# Fitting a nanobody to a sorting domain

A tyrosine sits on one strand of this target, just ahead of a short loop and alongside more strands bearing polar side chains. The protein is a secretion system C-terminal sorting domain-containing protein from a Saprospirales bacterium, possibly just one domain of it, and the binder is a nanobody.

Target sequence: MQNTPNPFNEFTVISFNLPKAMNATLTVYDVNGKTLKTISSTYDEGINNIRLNDSELGASGILYYQLQAGNFTANRKMVVFN

Starting nanobody: QVQLQESGGGLVQAGSSLRLACAATGSSFRYYNIGWYRQAPGKQRGMVAIIFSKGGGVYADSVKGRFTISRDNAKNTVYLQMNSLKPEDTATYYCHARLDTPDGSDDDEDSYWGQGTQVTVSS

Predicted complex (target, then binder):
């Protein structure tokens, strides 16, 4: 999964691919392990995008996110400008 | 509420391995995100690795592939396995615990640091 920063709109897009429609939970953390945002919803099979506004995170620089869907868990670094 | 004690540091040669342990007392720390941080003299404290309460972990780029963080819930302990140690890994290593809250509580009182353990890697 990959985020795509957009400095002109001050948001980050997290993309992920699901093998079927299912629930997925995205949790964003700072470098101290503090939860900045949690998003949980049902998403469609195939490629999905979650848009995170930088203002919703309350932090900038290096952050981490965790995506959980069924038995799948992925942790990734993201960089938030501003 | 949570007290952290690091152990396992020492003086080793480059290429050697060490395993650091962070033991917690007080409340169960299984609901905490636990991390290792390090600070060398004249440097800022930096993240080494974090293990999340919900599973999985992340690593600083400089230690990926060499260090592994793990959790033993029965012993209320988090470990940092450090392989292929280099002189630049020399630092005081600190354990840090932060309560994993679903809504991102901004309460610093849910965060705890240990006193640190020294790791020195000679060439």

Every structure and every effect on binding here comes from computation, not experiment. Numbering runs sequentially along each chain, without an antibody scheme. Each step mutates the nanobody and is compared with the incumbent, the best design so far.

## Step 1: V58M + D100S

Problem: V58 in CDR2 packs against target Y64, and D100 in CDR3 hydrogen-bonds to target T35. What do methionine and serine do here?

Solution: Predicted affinity falls sharply. No reliable pose emerges, so contacts cannot tell us which mutation is responsible.

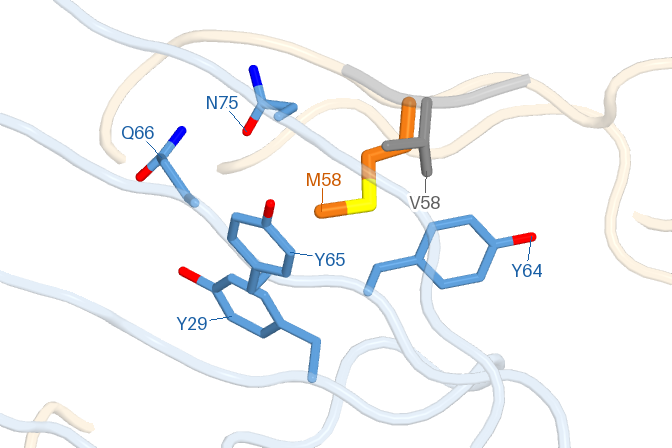
V58M near target Y29, Y64 and N75, with the old side chain gray, the new one orange and target residues blue. The close-ups each come from a single predicted structure, whose polar contacts are dashed; the text counts only contacts that most of the models share.

## Step 2: G55H + V58L

Problem: In CDR2, the backbone of G55 hydrogen-bonds to target Q66, while V58 rests on target Y64. How do histidine and leucine fare?

Solution: Computed binding goes far down, and the nanobody has no convincing placement. Glycine may allow a close backbone approach that histidine obstructs, though leucine could also contribute.

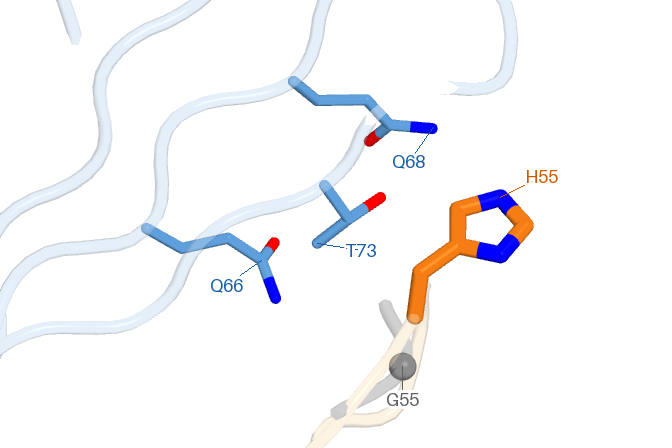
G55H beside target Q66, Q68 and T73.

## Step 3: N33H + V58I

Problem: N33 in CDR1 hydrogen-bonds to the backbone of target G33, and V58 meets target Y64. What follows from enlarging both?

Solution: The pair is predicted to impair binding, and the pose is uncertain. A histidine ring may not reproduce asparagine's bonding geometry. The starting design remains the incumbent.

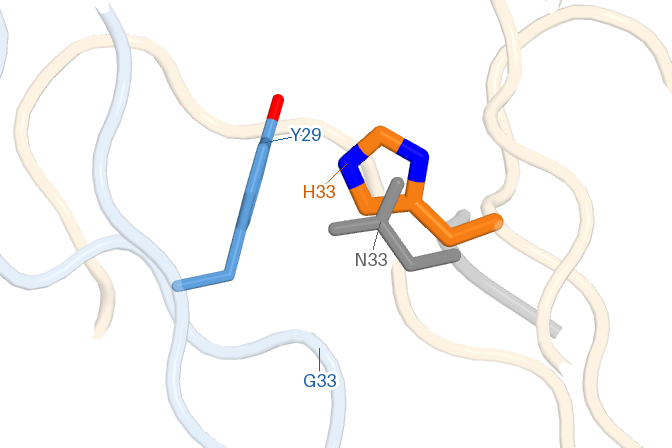
N33H beside target Y29 and G33.

## Step 4: F52L + V58M

Problem: F52 in CDR2 packs against target Y29 and N75, and V58 against target Y64. What happens when one shrinks and the other lengthens?

Solution: This design is predicted to bind more tightly and becomes the incumbent. L52 lies against target Y29 and Q66, while M58 spans target Y29, Y64, N75 and R76. Binder I50 adds packing on target Y29 and G33, and the bond to target T35 from binder T101 is lost as one from binder N33 appears. Since V58M also featured in step 1, leucine may make room that methionine lacked there.

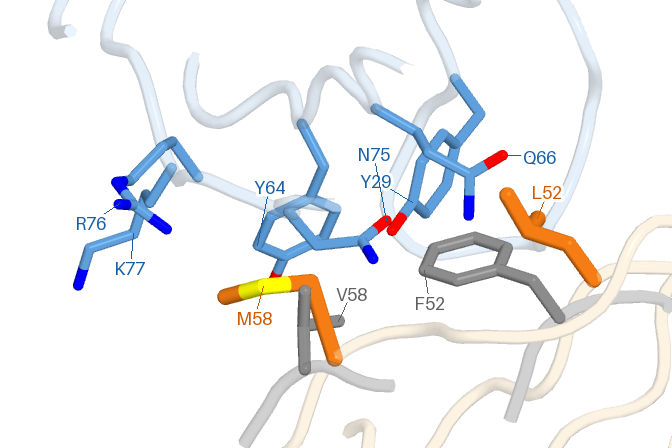
F52L + V58M among target Y29, Y64, Q66, N75 and R76.

## Step 5: I34M + K54Q

Problem: I34 in CDR1 has no lasting target contact, and K54 in CDR2 now only grazes target T27, Q66 and Q68. Do methionine and glutamine change anything?

Solution: Predicted affinity rises, and both mutations are carried forward. Q54 hydrogen-bonds to target T27 and Q66, while M34 stays out of contact. Binder H96 and G104 lose bonds to the backbone of target N32 and T35, respectively. Glutamine's amide suits its polar neighbours, but its share of the gain is not isolated.

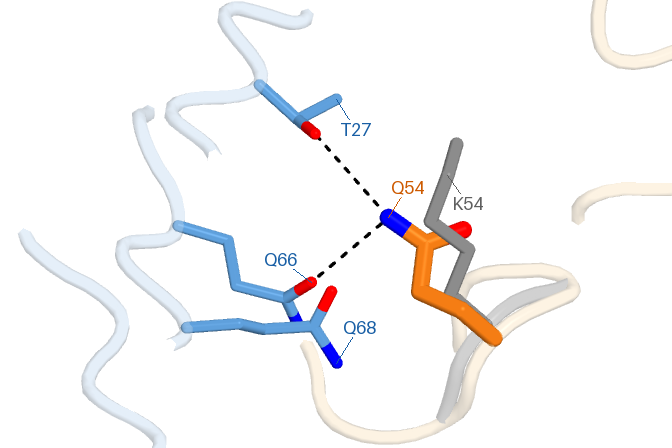
K54Q beside target T27, Q66 and Q68.

## Step 6: N33T + P102L

Problem: N33 bonds to target G33 and T35, and P102 in CDR3 skims target T35 through T38. How do threonine and leucine behave?

Solution: The variant is predicted to bind far more weakly, in a different pose. T33 has no steady partner, while L102 makes a backbone bond with target N17 and packs on target L18, L67 and A69. Losing asparagine's bonds or proline's rigidity may unseat the original arrangement.

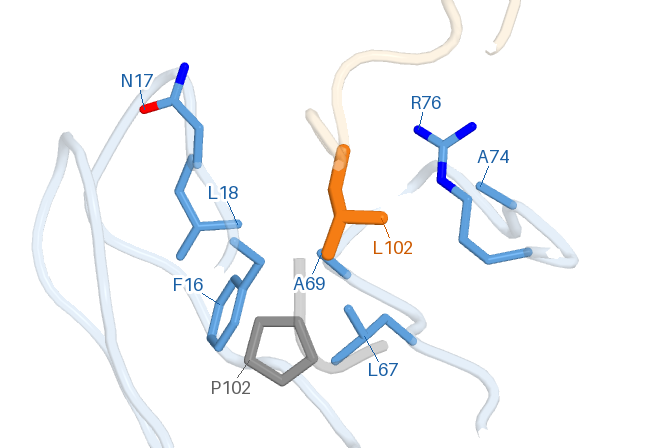
P102L near target N17, L18, L67 and A69, with the old binder laid onto the new pose.

## Step 7: L52D + D100M

Problem: L52 packs on target Y29 and Q66, and D100 bonds to target T35. What if the first becomes acidic and the second hydrophobic?

Solution: Computed binding drops steeply, with no dependable pose. Burying a charge against tyrosine is probably costly, and methionine cannot replace aspartate's hydrogen bond.

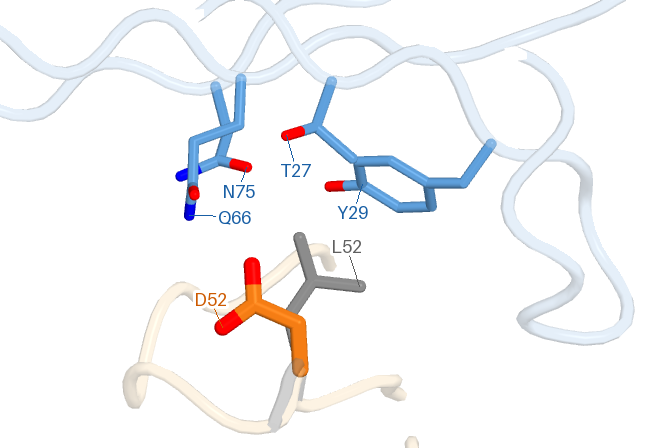
L52D near target Y29 and Q66, overlaid on the earlier pose.

## Step 8: G57A + M58I

Problem: G57 in CDR2 lightly touches target Y29, Q66 and N75, and M58 covers target Y29, Y64, N75 and R76. Do an added methyl and a branched neighbour matter?

Solution: They are predicted to impair binding severely. Yet I58 keeps the same partners, and A57 still brushes target N75. The contacts explain little, though the loop may need glycine's flexibility.

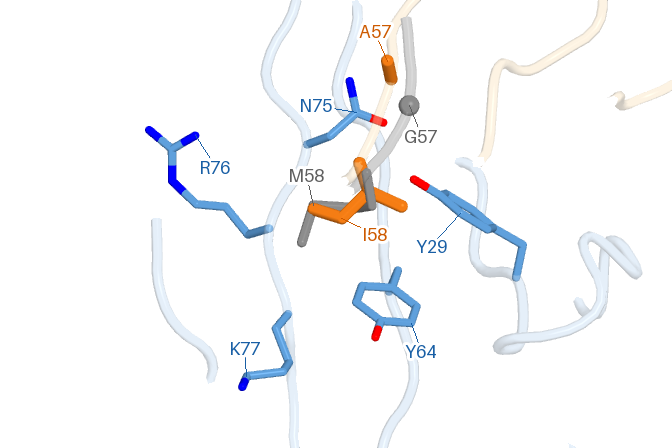
G57A + M58I near target Y29, Y64, N75 and R76.

## Step 9: G56L + G104F

Problem: G56 in CDR2 grazes target Q66 and N75, and G104 in CDR3 grazes target K34, T35 and L36. What comes of giving both large hydrophobic side chains?

Solution: Predicted affinity plunges, and no pose is trustworthy. Either mutation could crowd the interface or distort its loop.

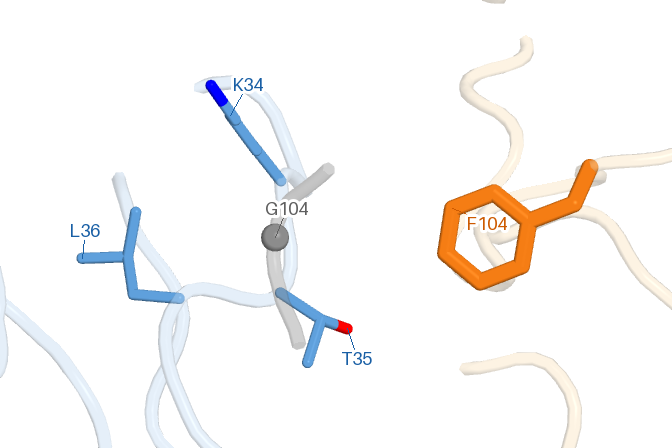
G104F near target K34, T35 and L36, overlaid on the earlier pose.

## Step 10: T101E + G104R

Problem: In CDR3, T101 brushes target T35, and G104 sits lightly by target K34 through L36. What do two charges do?

Solution: Computed binding is about unchanged, so the incumbent stays. E101 remains at the edge of target T35, and R104 finds no steady partner. Both probably face mostly solvent.

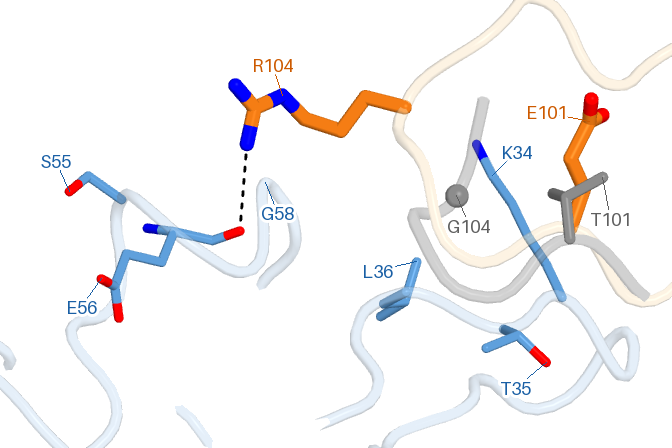
T101E + G104R near target K34, T35, L36 and E56.

## Step 11: L52F + Q54K

Problem: L52 lies on target Y29 and Q66, and Q54 bonds to target T27 and Q66. What happens when both revert to their starting residues?

Solution: The reversion is predicted to bind much more weakly and yields no settled pose. As in step 1, F52 accompanies M58, which hints that the two compete for space.

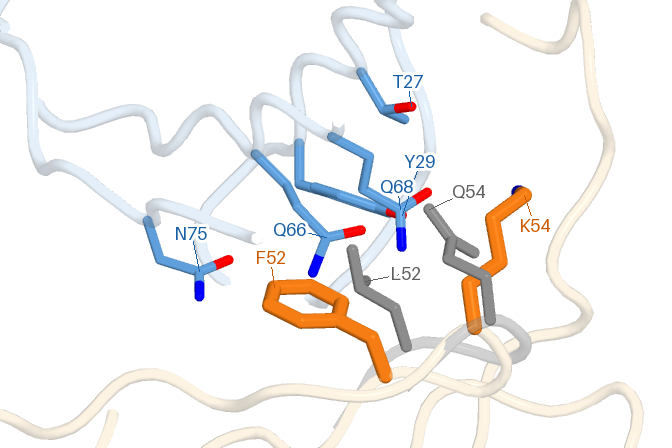
L52F + Q54K near target T27, Y29, Q66 and Q68.

## Step 12: Q54H + T101S

Problem: Q54 bonds to target T27 and Q66, while T101 hardly meets target T35. Are histidine and serine equivalent stand-ins?

Solution: Predicted affinity falls. H54 keeps the bond to target Q66 but not T27, and S101 stays peripheral. The missing bond is a plausible cause.

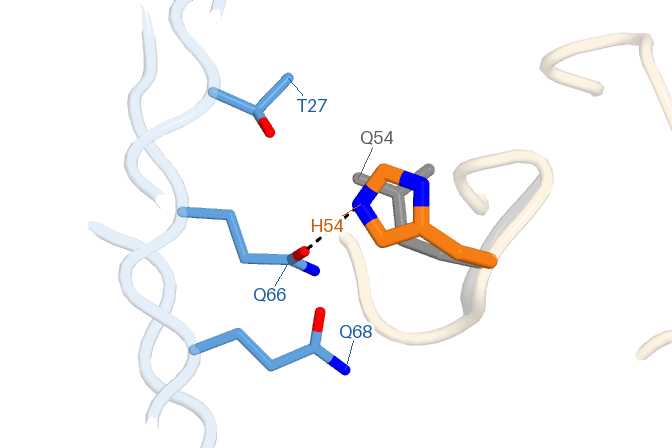
Q54H beside target T27, Q66 and Q68.

## Step 13: L52S + R98W

Problem: L52 packs on target Y29 and Q66. R98 in CDR3 packs on target G33 and K34, close to that lysine's positive charge. How do serine and tryptophan compare?

Solution: Computed binding goes down heavily, with no credible pose. Any relief of charge repulsion may be outweighed by serine's lost packing or tryptophan's bulk.

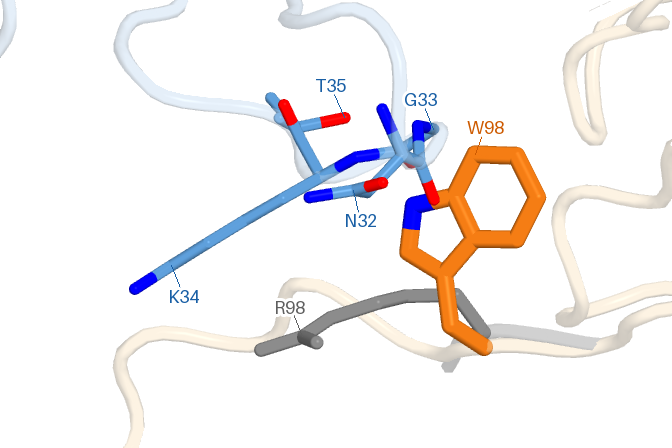
R98W near target N32 through T35, overlaid on the earlier pose.

## Step 14: Q54L + M58I

Problem: Q54 bonds to target T27 and Q66, and M58 reaches across target Y29, Y64, N75 and R76. What do branched hydrophobes offer?

Solution: This pair is predicted to bind more weakly. L54 merely grazes target Q66 and Q68, and I58 misses target R76, although binder M47 gains packing on target V31. Leucine's inability to hydrogen-bond through its side chain likely contributes. The loss is milder than in step 8, casting suspicion on G57A there.

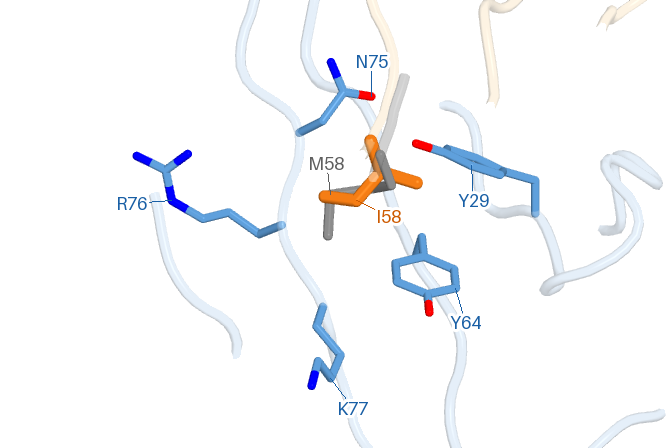
M58I near target Y29, Y64, N75 and R76.

## Step 15: N33R + D106N

Problem: N33 bonds to target G33 and T35, and D106 in CDR3 now barely reaches target K34. What is the effect of a more positive binder?

Solution: Predicted affinity falls a long way, and the pose is unresolved. Arginine may be too long for asparagine's place, and both mutations could be unwelcome near target K34.

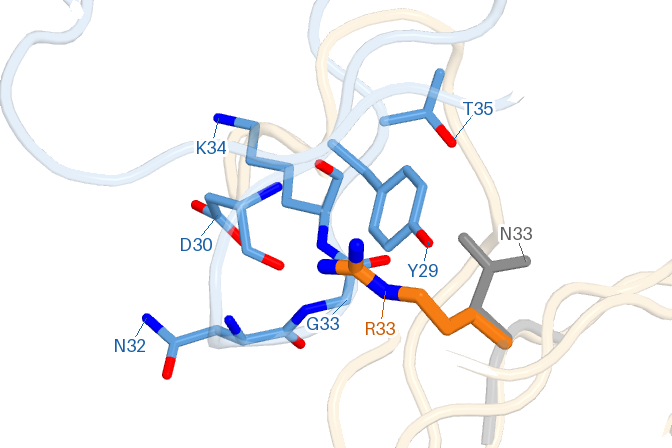
N33R near target Y29 and N32 through T35, overlaid on the earlier pose.

## Step 16: Q54K + M58V

Problem: Q54 bonds to target T27 and Q66, and M58 packs on target Y29, Y64, N75 and R76. What if these two revert while L52 stays?

Solution: Predicted affinity holds about level, and the incumbent is kept. K54 bonds to target T27 and packs on target Q66 and Q68, while V58 keeps all of methionine's partners except target R76. Neither Q54 nor M58 seems essential, which points toward L52F as the trouble in step 11.

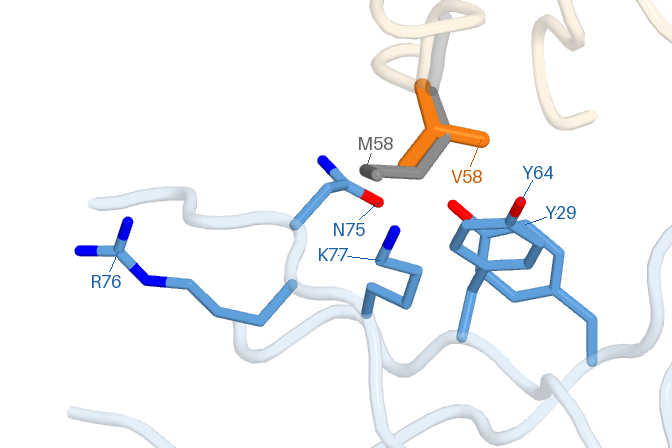
M58V near target Y29, Y64, N75 and R76.

## Step 17: D100S + G104H

Problem: D100 bonds to target T35, and G104 skims target K34 through L36. What do serine and histidine bring to CDR3?

Solution: Together they are predicted to improve binding, giving a new incumbent. H104 hydrogen-bonds to the backbone of target L36, E56 and L57 and packs on that L57. S100 bonds to target T35 through its own backbone, and binder P102 now packs there too. Histidine's compact polar ring may fit where arginine found no partner, though serine's contribution cannot be separated.

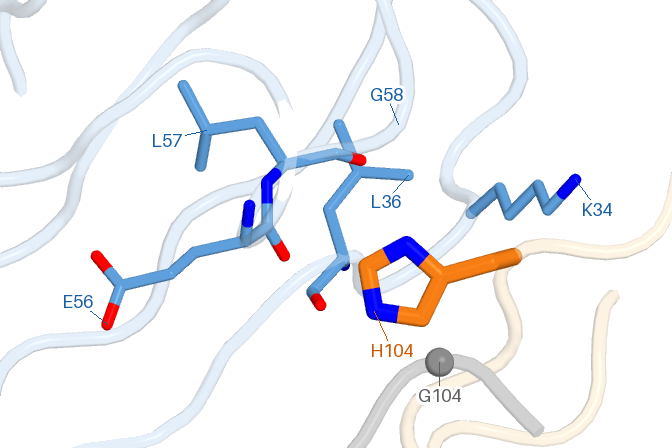
G104H near target L36, E56 and L57, with the old binder laid onto the new pose.

## Step 18: L52Q + S100D

Problem: L52 packs on target Y29 and Q66, and the backbone of S100 bonds to target T35. How do glutamine and a restored aspartate fare?

Solution: Computed binding goes sharply down, without a reliable pose. Earlier incumbents tolerated D100, so a polar amide against target Y29 is the likelier problem.

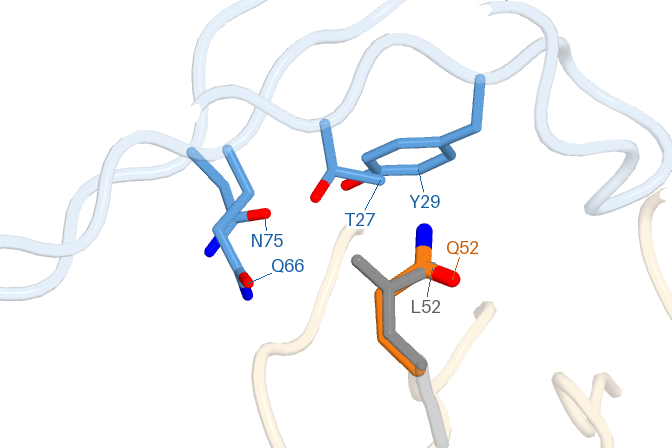
L52Q near target Y29 and Q66, overlaid on the earlier pose.

## Step 19: L52W + D106T

Problem: L52 rests on target Y29 and Q66, while D106 grazes target K34. What about tryptophan and threonine?

Solution: The variant is predicted to bind far more weakly, and its placement is uncertain. Tryptophan probably overfills leucine's space, though removing a negative charge near target K34 may also matter.

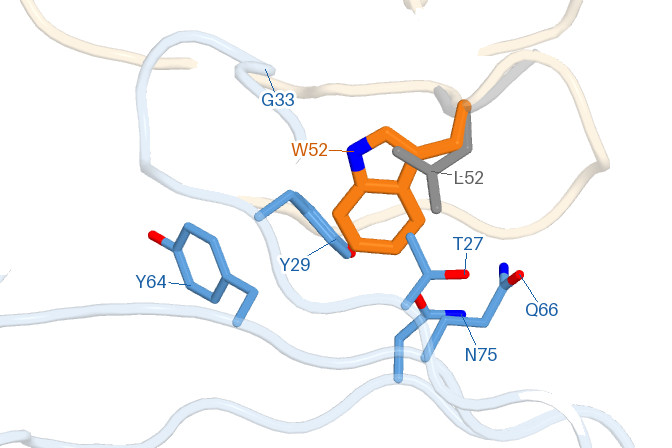
L52W near target Y29, Y64, Q66 and N75, overlaid on the earlier pose.

## What this target wants

The best design comes from step 17 and carries I34M + F52L + K54Q + V58M + D100S + G104H. It is predicted to bind far more tightly than the start, with moderate confidence in its interface.

Final nanobody: QVQLQESGGGLVQAGSSLRLACAATGSSFRYYNMGWYRQAPGKQRGMVAIILSQGGGMYADSVKGRFTISRDNAKNTVYLQMNSLKPEDTATYYCHARLSTPDHSDDDEDSYWGQGTQVTVSS

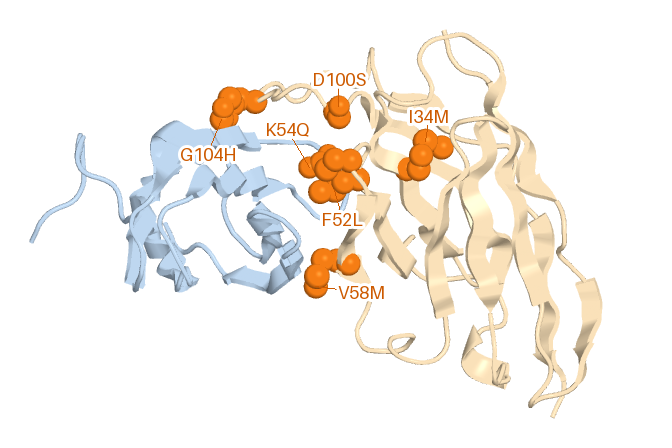
The final complex, with the target pale blue, the binder pale orange and side chains that differ from the start as orange spheres.

The predictions favor medium-sized hydrophobes around target Y29: binder I50, L52 and M58, with the last also meeting target Y64. Valine can serve at 58 alongside K54. Binder position 54 appears to want a long polar side chain, glutamine or lysine, that reaches target T27.

Along the target's loop, they favor compact hydrogen-bonding residues: binder N33 for target G33 and T35, and binder H104, paired with S100, for the backbone of target L36, E56 and L57. The framework contributes too, with binder Y37 on target V31, M47 on target Y64 and D61 in a salt bridge with target K77.

Because mutations came in pairs, the warnings are inferences. The predictions argue against polar, charged or aromatic replacements for binder L52, against replacing binder N33, and against adding side chains to the CDR2 glycines at 55 through 57.